Our target is a tetratricopeptide repeat protein from Desulfovibrionaceae, and the chain we look at may be one domain of it. Repeats of this family are pairs of helices that stack side by side and often serve as docking surfaces for other proteins. The binder is a nanobody of 120 residues. Everything I describe, the structures and the outcomes alike, is what a structure prediction model expects, not something measured, and real binding may differ.

The target: MPEVQAIVRYNSEACRAEREGRLDQAMLSLAMALRLAREIDRPLLEAHSKKHMGRIYARAGRPEEAELCFRMALRLRPSGFAGL

The starting nanobody: EVQLVESGGGLVQAGGSLRLSCAASGFTISSGLMTWYRQAPGKEREWVAAIQSNGTTDYADSVKGRFTISRDNSKNTVYLQMNSLKPEDTAVYYCNVLTASFGSPVPSYWGQGTQVTVSS

Computed backbone of the complex, before any changes:
């Protein structure tokens, strides 16, 4: 699926941007990966990007936004899990 | 205020070409992620192509090899060159931008769309 390939590419770019200290660019790439994952109904891929966004927020000194991202990522896990 | 205005749509025979434009204002396109989507009657909006701030491009399988996304930063405009058009490409085409911000959610903006009709 080309959307899955694009999601992988956006996640890789986010990691590169993060490593280079460009946190706003990392967030952009993750937002696109998140959108595509949601559009193709792949909640585990969506959760992966959301968890990474949480790490970016934490690194940027935004712990409340980070916690919200982590909670949302947990709620995207397969059915049978309550949001923790 | 961020605004996106699409243009260049129209009626074209199968096998023909069109170039769509998305003129941006209130935002510098090289700092965001610009995307083309399309929506055919009775269907959900689908992703078509994207260009990242660093110039990297991505395409849906259905258009790869036929469509090219590009931009002209001096005109603050993103393009979609559509070649070898098929009736299945008939849709309203929308431009979208994701801006680089730490908002939650990351802000996104949509144009009003431009109609492309491909006749067989």
């Amino acid at each position: 699926m080309p959307e899955v390939q694009a999601i992988v590419r956006y996640n890789s770019e986010a990691c590169r941007a993060e490593r280079e200290g460009r946190l706003d660019q990392a967030m952009l790439s993750l937002a696109m990966a998140l959108r595509l994952a949601r559009e193709i109904d792949r909640p585990l891929l969506e959760a992966h990007s959301k968890k990474h966004m949480g790490r970016i927020y934490a690194r940027a000194g935004r712990p409340e936004e980070a916690e919200l991202c982590f909670r949302m990522a947990l709620r995207l896990r397969p059915s049978g899990f309550a949001g923790l | 205020e961020v605004q996106l205005v699409e243009s260049g749509g129209g009626l074209v025979q199968a096998g023909g070409s069109l170039r769509l434009s998305c003129a941006a204002s209130g935002f510098t396109i090289s700092s965001g992620l610009m995307t083309w989507y399309r929506q055919a009657p009775g269907k959900e909006r689908e992703w078509v192509a994207a260009i990242q701030s660093n110039g990297t491009t991505d395409y849906a399988d259905s258009v790869k090899g036929r469509f090219t996304i590009s931009r002209d930063n001096s005109k603050n405009t993103v393009y979609l060159q559509m070649n070898s058009l098929k009736p299945e490409d008939t849709a309203v085409y929308y431009c979208n931008v994701l801006t680089a911000s730490f908002g939650s959610p990351v802000p996104s903006y949509w144009g009003q769309g431009t109609q492309v009709t491909v006749s067989s």

Residues are numbered straight along each chain, not by an antibody scheme.

So how does the starting design sit? It lies mostly across the target's helices. In CDR1, the binder's Leu33 rests on the target's Tyr10 and Met32. In CDR2, Gln52 leans on Tyr10, Ser53 hydrogen-bonds to Gln25, Asn54 hydrogen-bonds to Glu13, and Asp58 forms a salt bridge with Arg9 and a hydrogen bond to Tyr10. CDR3 supplies Asn96, bonded to the target's Arg35, then Leu98 against Ala31, Met32 and Arg35, and Phe102 among Leu23, Asp24, Met27, Tyr57 and Arg62. The framework helps too: the binder's Trp47 packs against Glu3, Met32 and Leu36, while its Tyr37 meets Arg35 and Glu39. We change this design step by step, and whichever version leads at the time is the parent.

## N54T/N96Y/L98P

This mutant changes three binder residues at once. Asn54, in CDR2, hydrogen-bonds to the target's Glu13. Asn96, early in CDR3, hydrogen-bonds to the target's Arg35. Leu98, two residues on, packs against Ala31, Met32 and Arg35.

Predicted binding is weaker, and the parent stays as it was. The model doesn't settle on a confident arrangement for the mutant, so there are no new contacts to read. Three established contacts are disturbed together, and we can't tell which mutation does the harm.

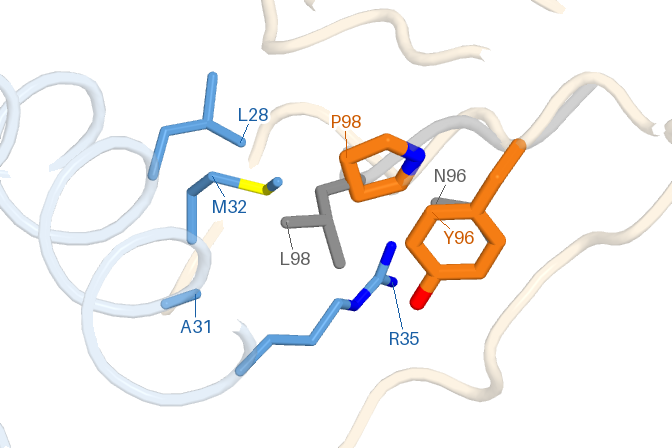
Close-up of N96Y and L98P laid onto the parent's pose, with the old side chains gray, the new ones orange, and the target's Leu28, Ala31, Met32 and Arg35 blue. Dashes in these pictures mark polar contacts in a single prediction; some don't hold up in repeat predictions, and the text doesn't count them.

## S31T

Next, a small mutation in CDR1. The binder's Ser31 only grazes the target's Gln25 and Leu28. Threonine keeps the hydroxyl and adds one methyl group.

The prediction calls this one level with the parent, which we keep. Thr31 grazes the same two residues, while nearby Leu33 loses its packing on the target's Tyr10. A conservative swap at the rim would be expected to change little, and that fits.

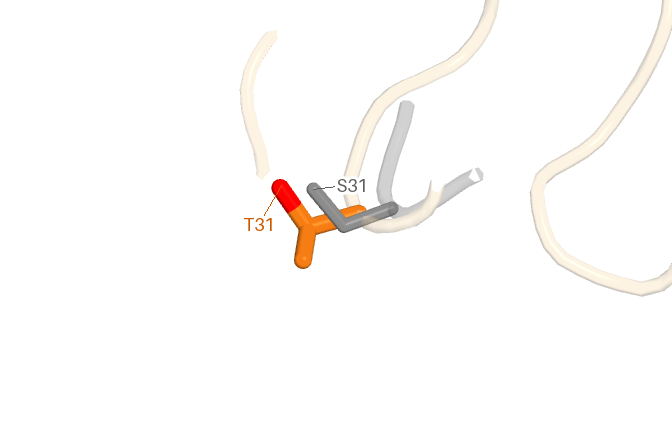
Close-up of S31T, where no target residue is close enough to be drawn.

## L98H

Back to CDR3, this time with Leu98 changed alone. In the parent it packs against the target's Ala31, Met32 and the side chain of Arg35. Histidine brings a polar ring in place of a purely greasy side chain.

The mutant comes out behind in the prediction, and Leu98 stays. Again the model offers no confident pose to inspect. A likely reason is that histidine, being more polar, is a poorer partner for Ala31 and Met32.

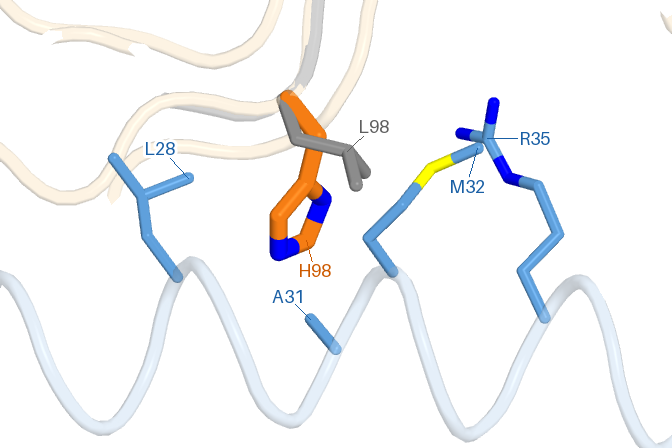
Close-up of L98H laid onto the parent's pose, with the target's Leu28, Ala31, Met32 and Arg35.

## S104L

Further along CDR3 sits Ser104, which in the parent just brushes the target's Tyr57. The mutation replaces a small polar side chain with a larger, greasy one.

Predicted binding is stronger, so S104L is carried forward and becomes part of the parent. Leu104 now packs on the target's Tyr57, Glu65 and Leu68, and the binder's Leu33 also picks up Leu28. The inference is simple: leucine offers more hydrophobic surface to Tyr57 and Leu68 than serine can.

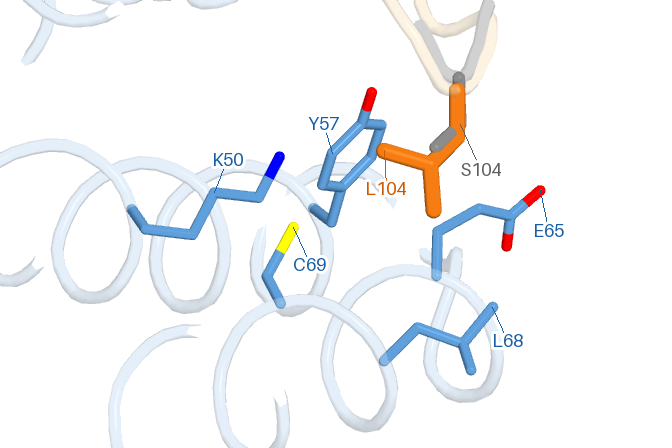
Close-up of S104L, with the target's Lys50, Tyr57, Glu65, Leu68 and Cys69.

## P107L

Pro107 lies near the end of CDR3 and has no steady contact with the target. Leucine is similarly greasy but lacks proline's ring, which restrains the backbone.

This mutant comes out ahead in the prediction, and P107L joins the parent. The contacts don't explain why. Leu107 doesn't hold on to the target either, and there are losses nearby: Phe102 gives up its packing and backbone hydrogen bond to the target's Arg62, and Gly103 gives up its backbone hydrogen bond to Tyr57. Any benefit may be indirect, through the loop itself, but that is a guess.

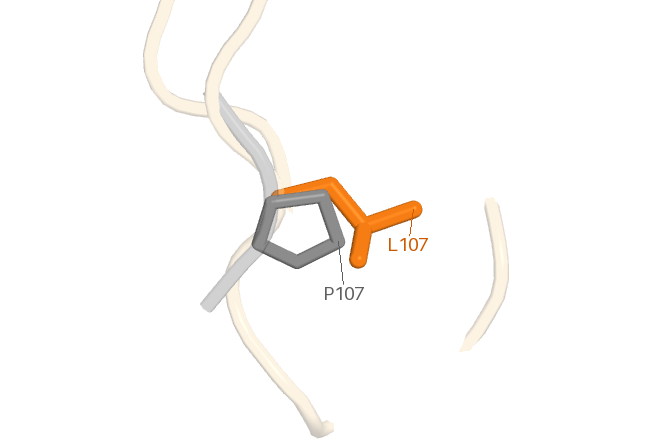
Close-up of P107L, where no target residue is close enough to be drawn.

## D58T

Asp58 sits at the end of CDR2, and it looks well employed. It packs on the target's Ala6, forms a salt bridge with Arg9 and hydrogen-bonds to Tyr10. Threonine is about the same size and still polar, but it has no charge.

Predicted binding is much stronger, and D58T is carried forward. Thr58 keeps the hydrogen bond to Tyr10, packs on both Ala6 and Tyr10, and gives up the salt bridge. Elsewhere, the binder's Thr35 gains a hydrogen bond to the target's Arg35. One plausible reading is that burying a charge beside Ala6 and Tyr10 costs more than the salt bridge returns.

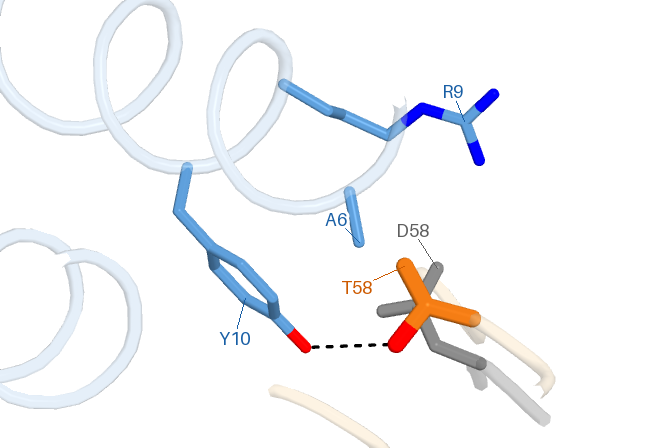
Close-up of D58T, with the target's Ala6, Arg9 and Tyr10.

## L98A

Leu98 once more, still packed against the target's Ala31, Met32 and Arg35. Alanine is also hydrophobic, so this mutation mainly trims size.

Predicted binding is much weaker, and the parent keeps its leucine. The whole binder adopts a different pose, in which Ala98 rests against the target's Pro63 and Glu67. Being greasy is apparently not enough here. Alanine probably leaves too little surface to hold the original arrangement.

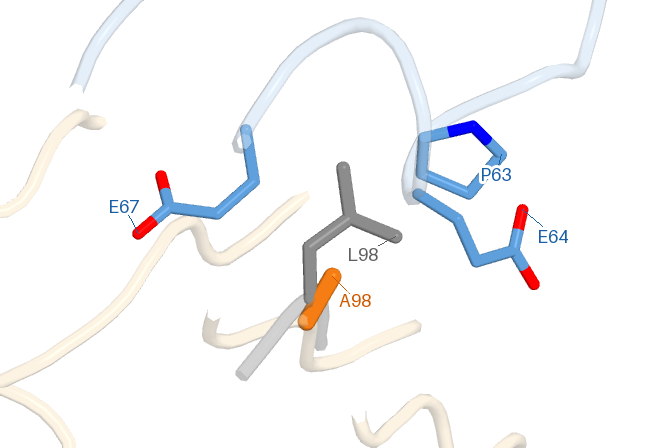
Close-up of L98A, with the parent laid onto the mutant's pose and the target's Pro63, Glu64 and Glu67 drawn.

## S31Y

We return to CDR1 and Ser31, which still only grazes Gln25 and Leu28 on the target. Tyrosine is far larger and aromatic.

The mutant falls far behind in the prediction, and serine stays. Tyr31 does no more than touch Leu28, and over in CDR3 the binder's Ala100 loses its packing on the target's Asp24. Tyrosine's bulk may be hard to accommodate here, though the visible contact changes are small beside the size of the drop.

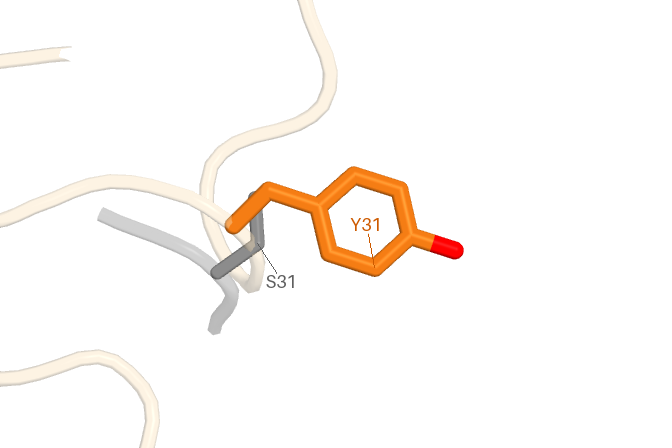
Close-up of S31Y, where no target residue is close enough to be drawn.

## L33D

Two residues along, Leu33 packs on the target's Tyr10 and Met32. Aspartate is shorter and carries a negative charge.

Predicted binding is much weaker, and the parent is unchanged. No confident pose emerges, so we can't say where Asp33 would go. The chemistry does suggest a reason: a charged side chain is a poor substitute for leucine against Met32 and the ring of Tyr10.

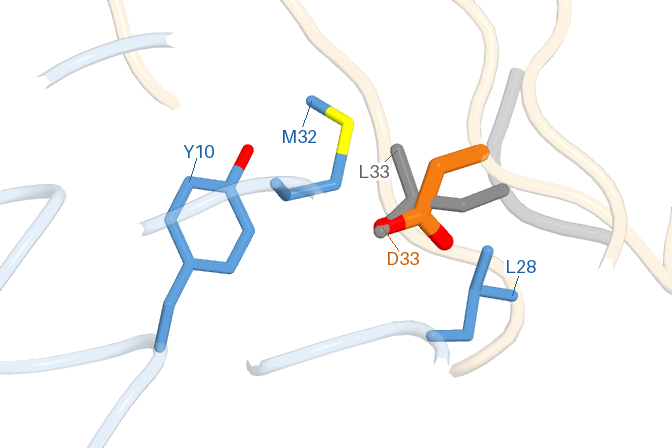
Close-up of L33D, with the target's Tyr10, Leu28 and Met32.

## Q52T

In CDR2, the binder's Gln52 packs on the target's Tyr10 and hydrogen-bonds to Ser29. Threonine is polar as well, but shorter.

This mutant comes out far behind in the prediction, and glutamine remains. The model is again unsure of the pose. If length is what matters, threonine may simply fall short of the partners glutamine reaches, Ser29 in particular.

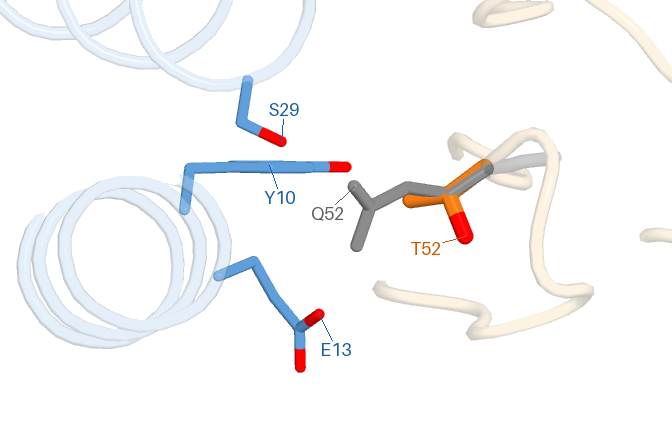
Close-up of Q52T laid onto the parent's pose, with the target's Tyr10, Glu13 and Ser29.

## T58S/A100Y/F102I

Here are three mutations together. Thr58 packs on the target's Ala6 and Tyr10 and hydrogen-bonds to Tyr10. Ala100, in CDR3, packs on Asp24 and Leu28. Phe102, which touched the target in the starting design, has no steady contact in the current parent.

Predicted binding is weaker, and none of the three is kept. The binder moves to a different pose. Tyr100 packs on the target's Lys51, Phe70 and Leu74 and hydrogen-bonds to Arg77, Ile102 brushes Leu74 and Pro78, and Ser58 holds nothing steadily. A large tyrosine in place of alanine could well drive such a shift, but this mutant can't prove it.

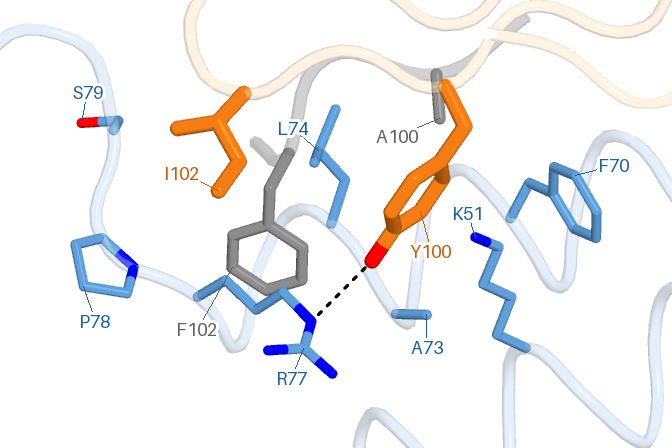
Close-up of A100Y and F102I, with the parent laid onto the mutant's pose and the target's Lys51, Phe70, Ala73, Leu74, Arg77, Pro78 and Ser79 drawn.

## S31R/L33H/T57V

Another triple. Ser31 grazes the target's Gln25 and Leu28, Leu33 packs on Tyr10 and Met32, and Thr57, in CDR2, lightly touches Arg9.

The mutant drops far behind in the prediction, and the parent stands. Arg31 only brushes Leu28. His33 packs on Leu28 and Met32 but no longer on Tyr10, and Val57 touches nothing steadily. Neighbors suffer too: the binder's Trp47 loses Met32, Thr58 loses its packing on Tyr10, and Ala100 loses Asp24. The weakening fits this broad loosening, but it can't be pinned on one mutation.

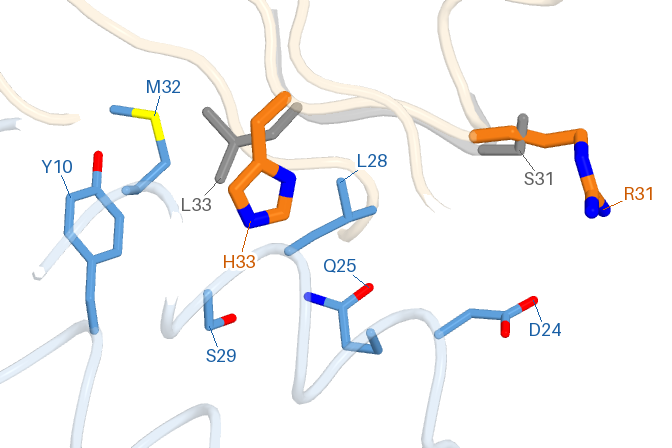
Close-up of S31R and L33H, with the target's Tyr10, Asp24, Gln25, Leu28, Ser29 and Met32.

## L33F

Now Leu33 changes alone, from its place on the target's Tyr10 and Met32 to phenylalanine, which is hydrophobic, bigger and aromatic.

Predicted binding is weaker, and leucine stays. Curiously, Phe33 makes more contacts of its own, with Tyr10, Leu28, Ser29 and Met32. Meanwhile the binder's Thr35 loses its hydrogen bond to the target's Arg35, and Trp47 loses its packing on Met32. The larger ring may gain its contacts at its neighbors' expense.

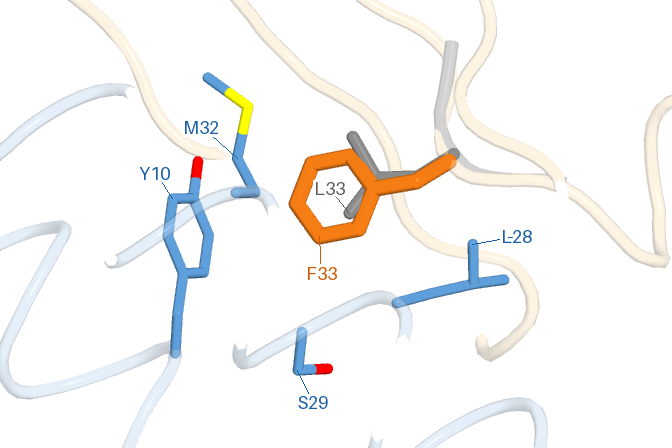
Close-up of L33F, with the target's Tyr10, Leu28, Ser29 and Met32.

## A100R

Ala100 sits in the middle of CDR3, packed on the target's Asp24 and Leu28. Arginine is long and positively charged.

The mutant comes out behind in the prediction, and alanine is retained. The binder takes up a different pose, with Arg100 against the target's Leu74 and Phe81. A long charged side chain probably doesn't suit the spot that alanine fills, even with Asp24 nearby.

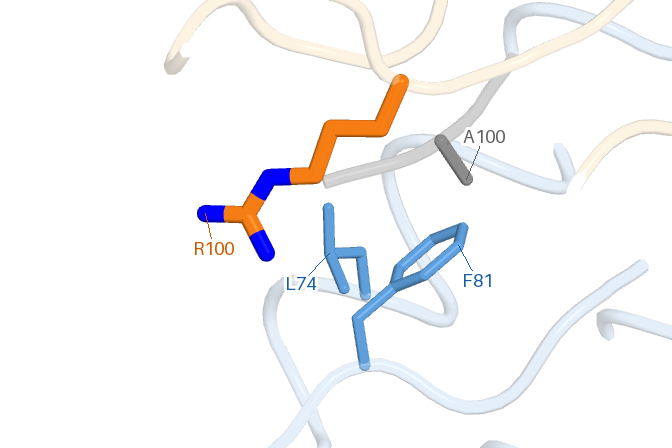
Close-up of A100R, with the parent laid onto the mutant's pose and the target's Leu74 and Phe81 drawn.

## T56R/F102K/P105L

Three mutations again. Thr56, in CDR2, only grazes the target's Arg9. Phe102 and Pro105, both in CDR3, have no steady contact with the target.

Predicted binding is stronger, and all three mutations enter the parent. Arg56 packs on the target's Glu13 and forms a salt bridge with it, though it also lies close to Arg16, a like charge. Lys102 still makes no steady contact, and Leu105 just touches Tyr57. Leu104 gains packing on Asp24 and a backbone hydrogen bond to Tyr57. The new salt bridge is the clearest candidate for the gain, but the three were never separated.

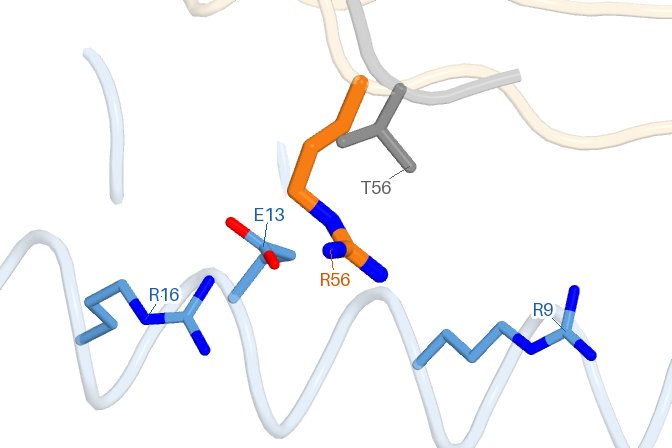
Close-up of T56R, with the target's Arg9, Glu13 and Arg16.

## L104S

This mutation puts serine back at position 104. In the parent, Leu104 packs on the target's Leu23, Asp24, Met27 and Tyr57, and its backbone hydrogen-bonds to Tyr57.

Predicted binding is much weaker, and leucine is kept. Ser104 gains a hydrogen bond to Asp24 and still packs on Met27, but the other contacts go, and Ser31 loses its backbone hydrogen bond to Gln25. One new polar contact seems a poor trade for leucine's hydrophobic surface.

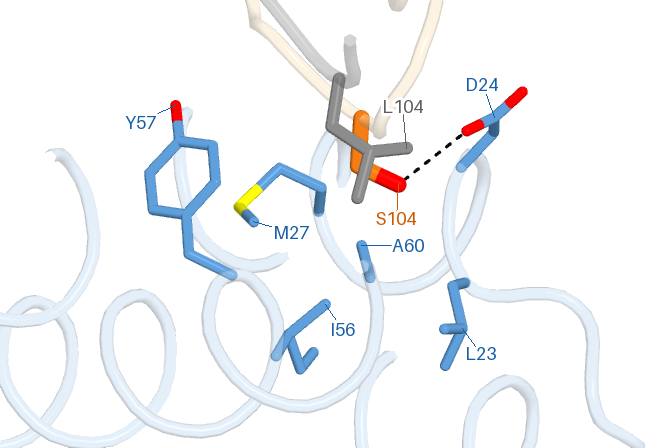
Close-up of L104S, with the target's Leu23, Asp24, Met27, Ile56, Tyr57 and Ala60.

## G32K

Gly32 lies in CDR1, between Ser31 and Leu33, and barely meets the target's Leu28. Lysine adds a long, positively charged side chain where there was none.

The mutant comes out far behind in the prediction, and glycine stays. Lys32 itself only touches Leu28. The losses are around it: Ser31's backbone hydrogen bond to the target's Gln25, Tyr37's packing on Arg35, and Trp47's packing on Met32. A bulky charged chain in this tight stretch may disturb its neighbors.

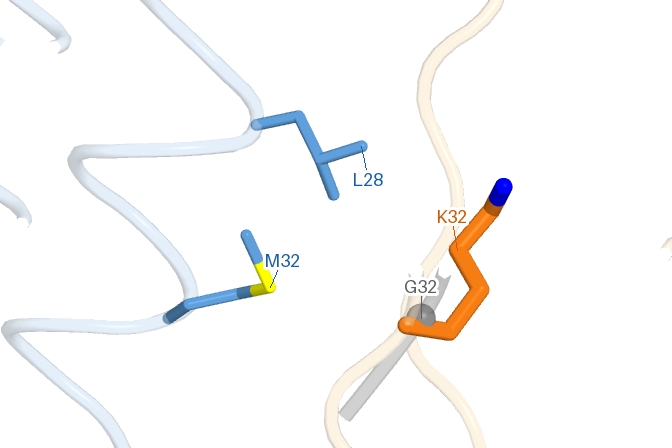
Close-up of G32K, with the parent laid onto the mutant's pose and the target's Leu28 and Met32 drawn.

## A100I

Ala100 again, packed on the target's Asp24 and Leu28. Isoleucine is larger than alanine, but uncharged and greasy.

This one finishes about even with the parent in the prediction, and alanine stays. Ile100 adds packing on Met27, and Thr57 gains a backbone hydrogen bond to Arg9. Against that, Ser31 loses its backbone bond to Gln25, Asn54 loses its bond to Glu13, and Val106 loses Leu28. Gains and losses may roughly cancel.

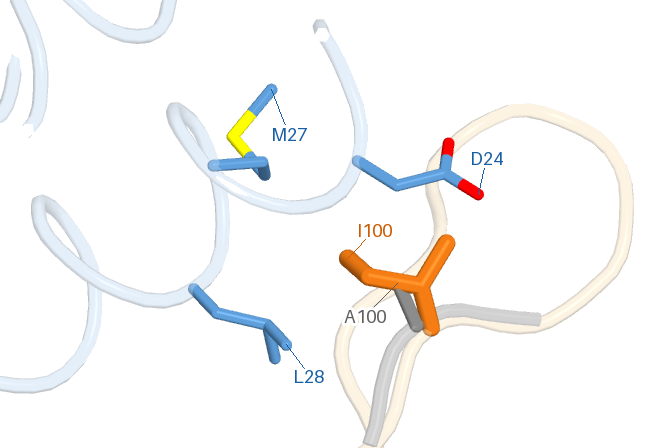
Close-up of A100I, with the target's Asp24, Met27 and Leu28.

## L104G

At position 104, glycine removes the side chain altogether. The parent's Leu104 packs on the target's Leu23, Asp24, Met27 and Tyr57 and makes its backbone hydrogen bond to Tyr57.

Predicted binding is much weaker, and the parent holds. Gly104 keeps the backbone hydrogen bond to Tyr57 and loses all the packing. That bond alone evidently doesn't sustain the prediction, which points to leucine's side chain as the important part.

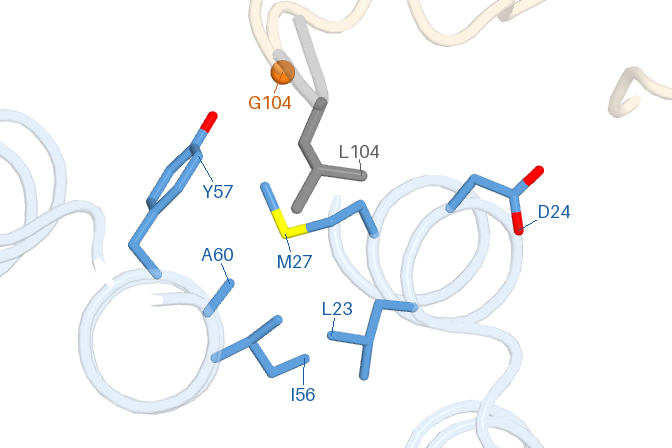
Close-up of L104G, with the target's Leu23, Asp24, Met27, Ile56, Tyr57 and Ala60.

## The overall best

The best design is therefore the parent that carries T56R, D58T, F102K, S104L, P105L and P107L. Its predicted binding is much stronger than that of the starting nanobody, and the model is confident about its interface.

The best design: EVQLVESGGGLVQAGGSLRLSCAASGFTISSGLMTWYRQAPGKEREWVAAIQSNGRTTYADSVKGRFTISRDNSKNTVYLQMNSLKPEDTAVYYCNVLTASKGLLVLSYWGQGTQVTVSS

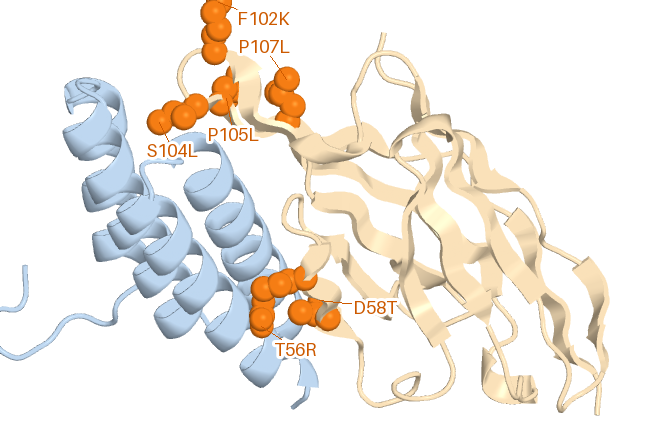
The whole complex of the best design, target pale blue and binder pale orange, with the side chains that differ from the start as orange spheres.

## What this target wants from a binder

The predictions favor a greasy core with polar contacts around it. Position 104 wants a leucine against the target's Leu23, Met27 and Tyr57; serine and glycine both fare much worse there. Position 98 also wants leucine, over Ala31, Met32 and Arg35. Alanine and histidine each weaken the prediction, and proline appears only in a losing triple. Position 33 favors leucine on Tyr10 and Met32: aspartate is much worse, and even phenylalanine falls behind.

Around that core, polar side chains need the right size and charge. Threonine at 58 beats aspartate beside Tyr10, despite the lost salt bridge. Glutamine at 52 does much better than threonine. Arginine at 56 looks promising opposite Glu13, with the caution that it arrived in company. Asn54 and Asn96 make sensible hydrogen bonds to Glu13 and Arg35, but neither was tested alone.

What should we avoid? Bulk or charge in the tight parts of CDR1 is risky: tyrosine at 31 and lysine at 32 both cost a great deal, while threonine at 31 is tolerated. At position 100, alanine or isoleucine will do, but arginine shifts the pose. And P107L reminds us that a residue can matter to the prediction without touching the target, for reasons the contacts don't show.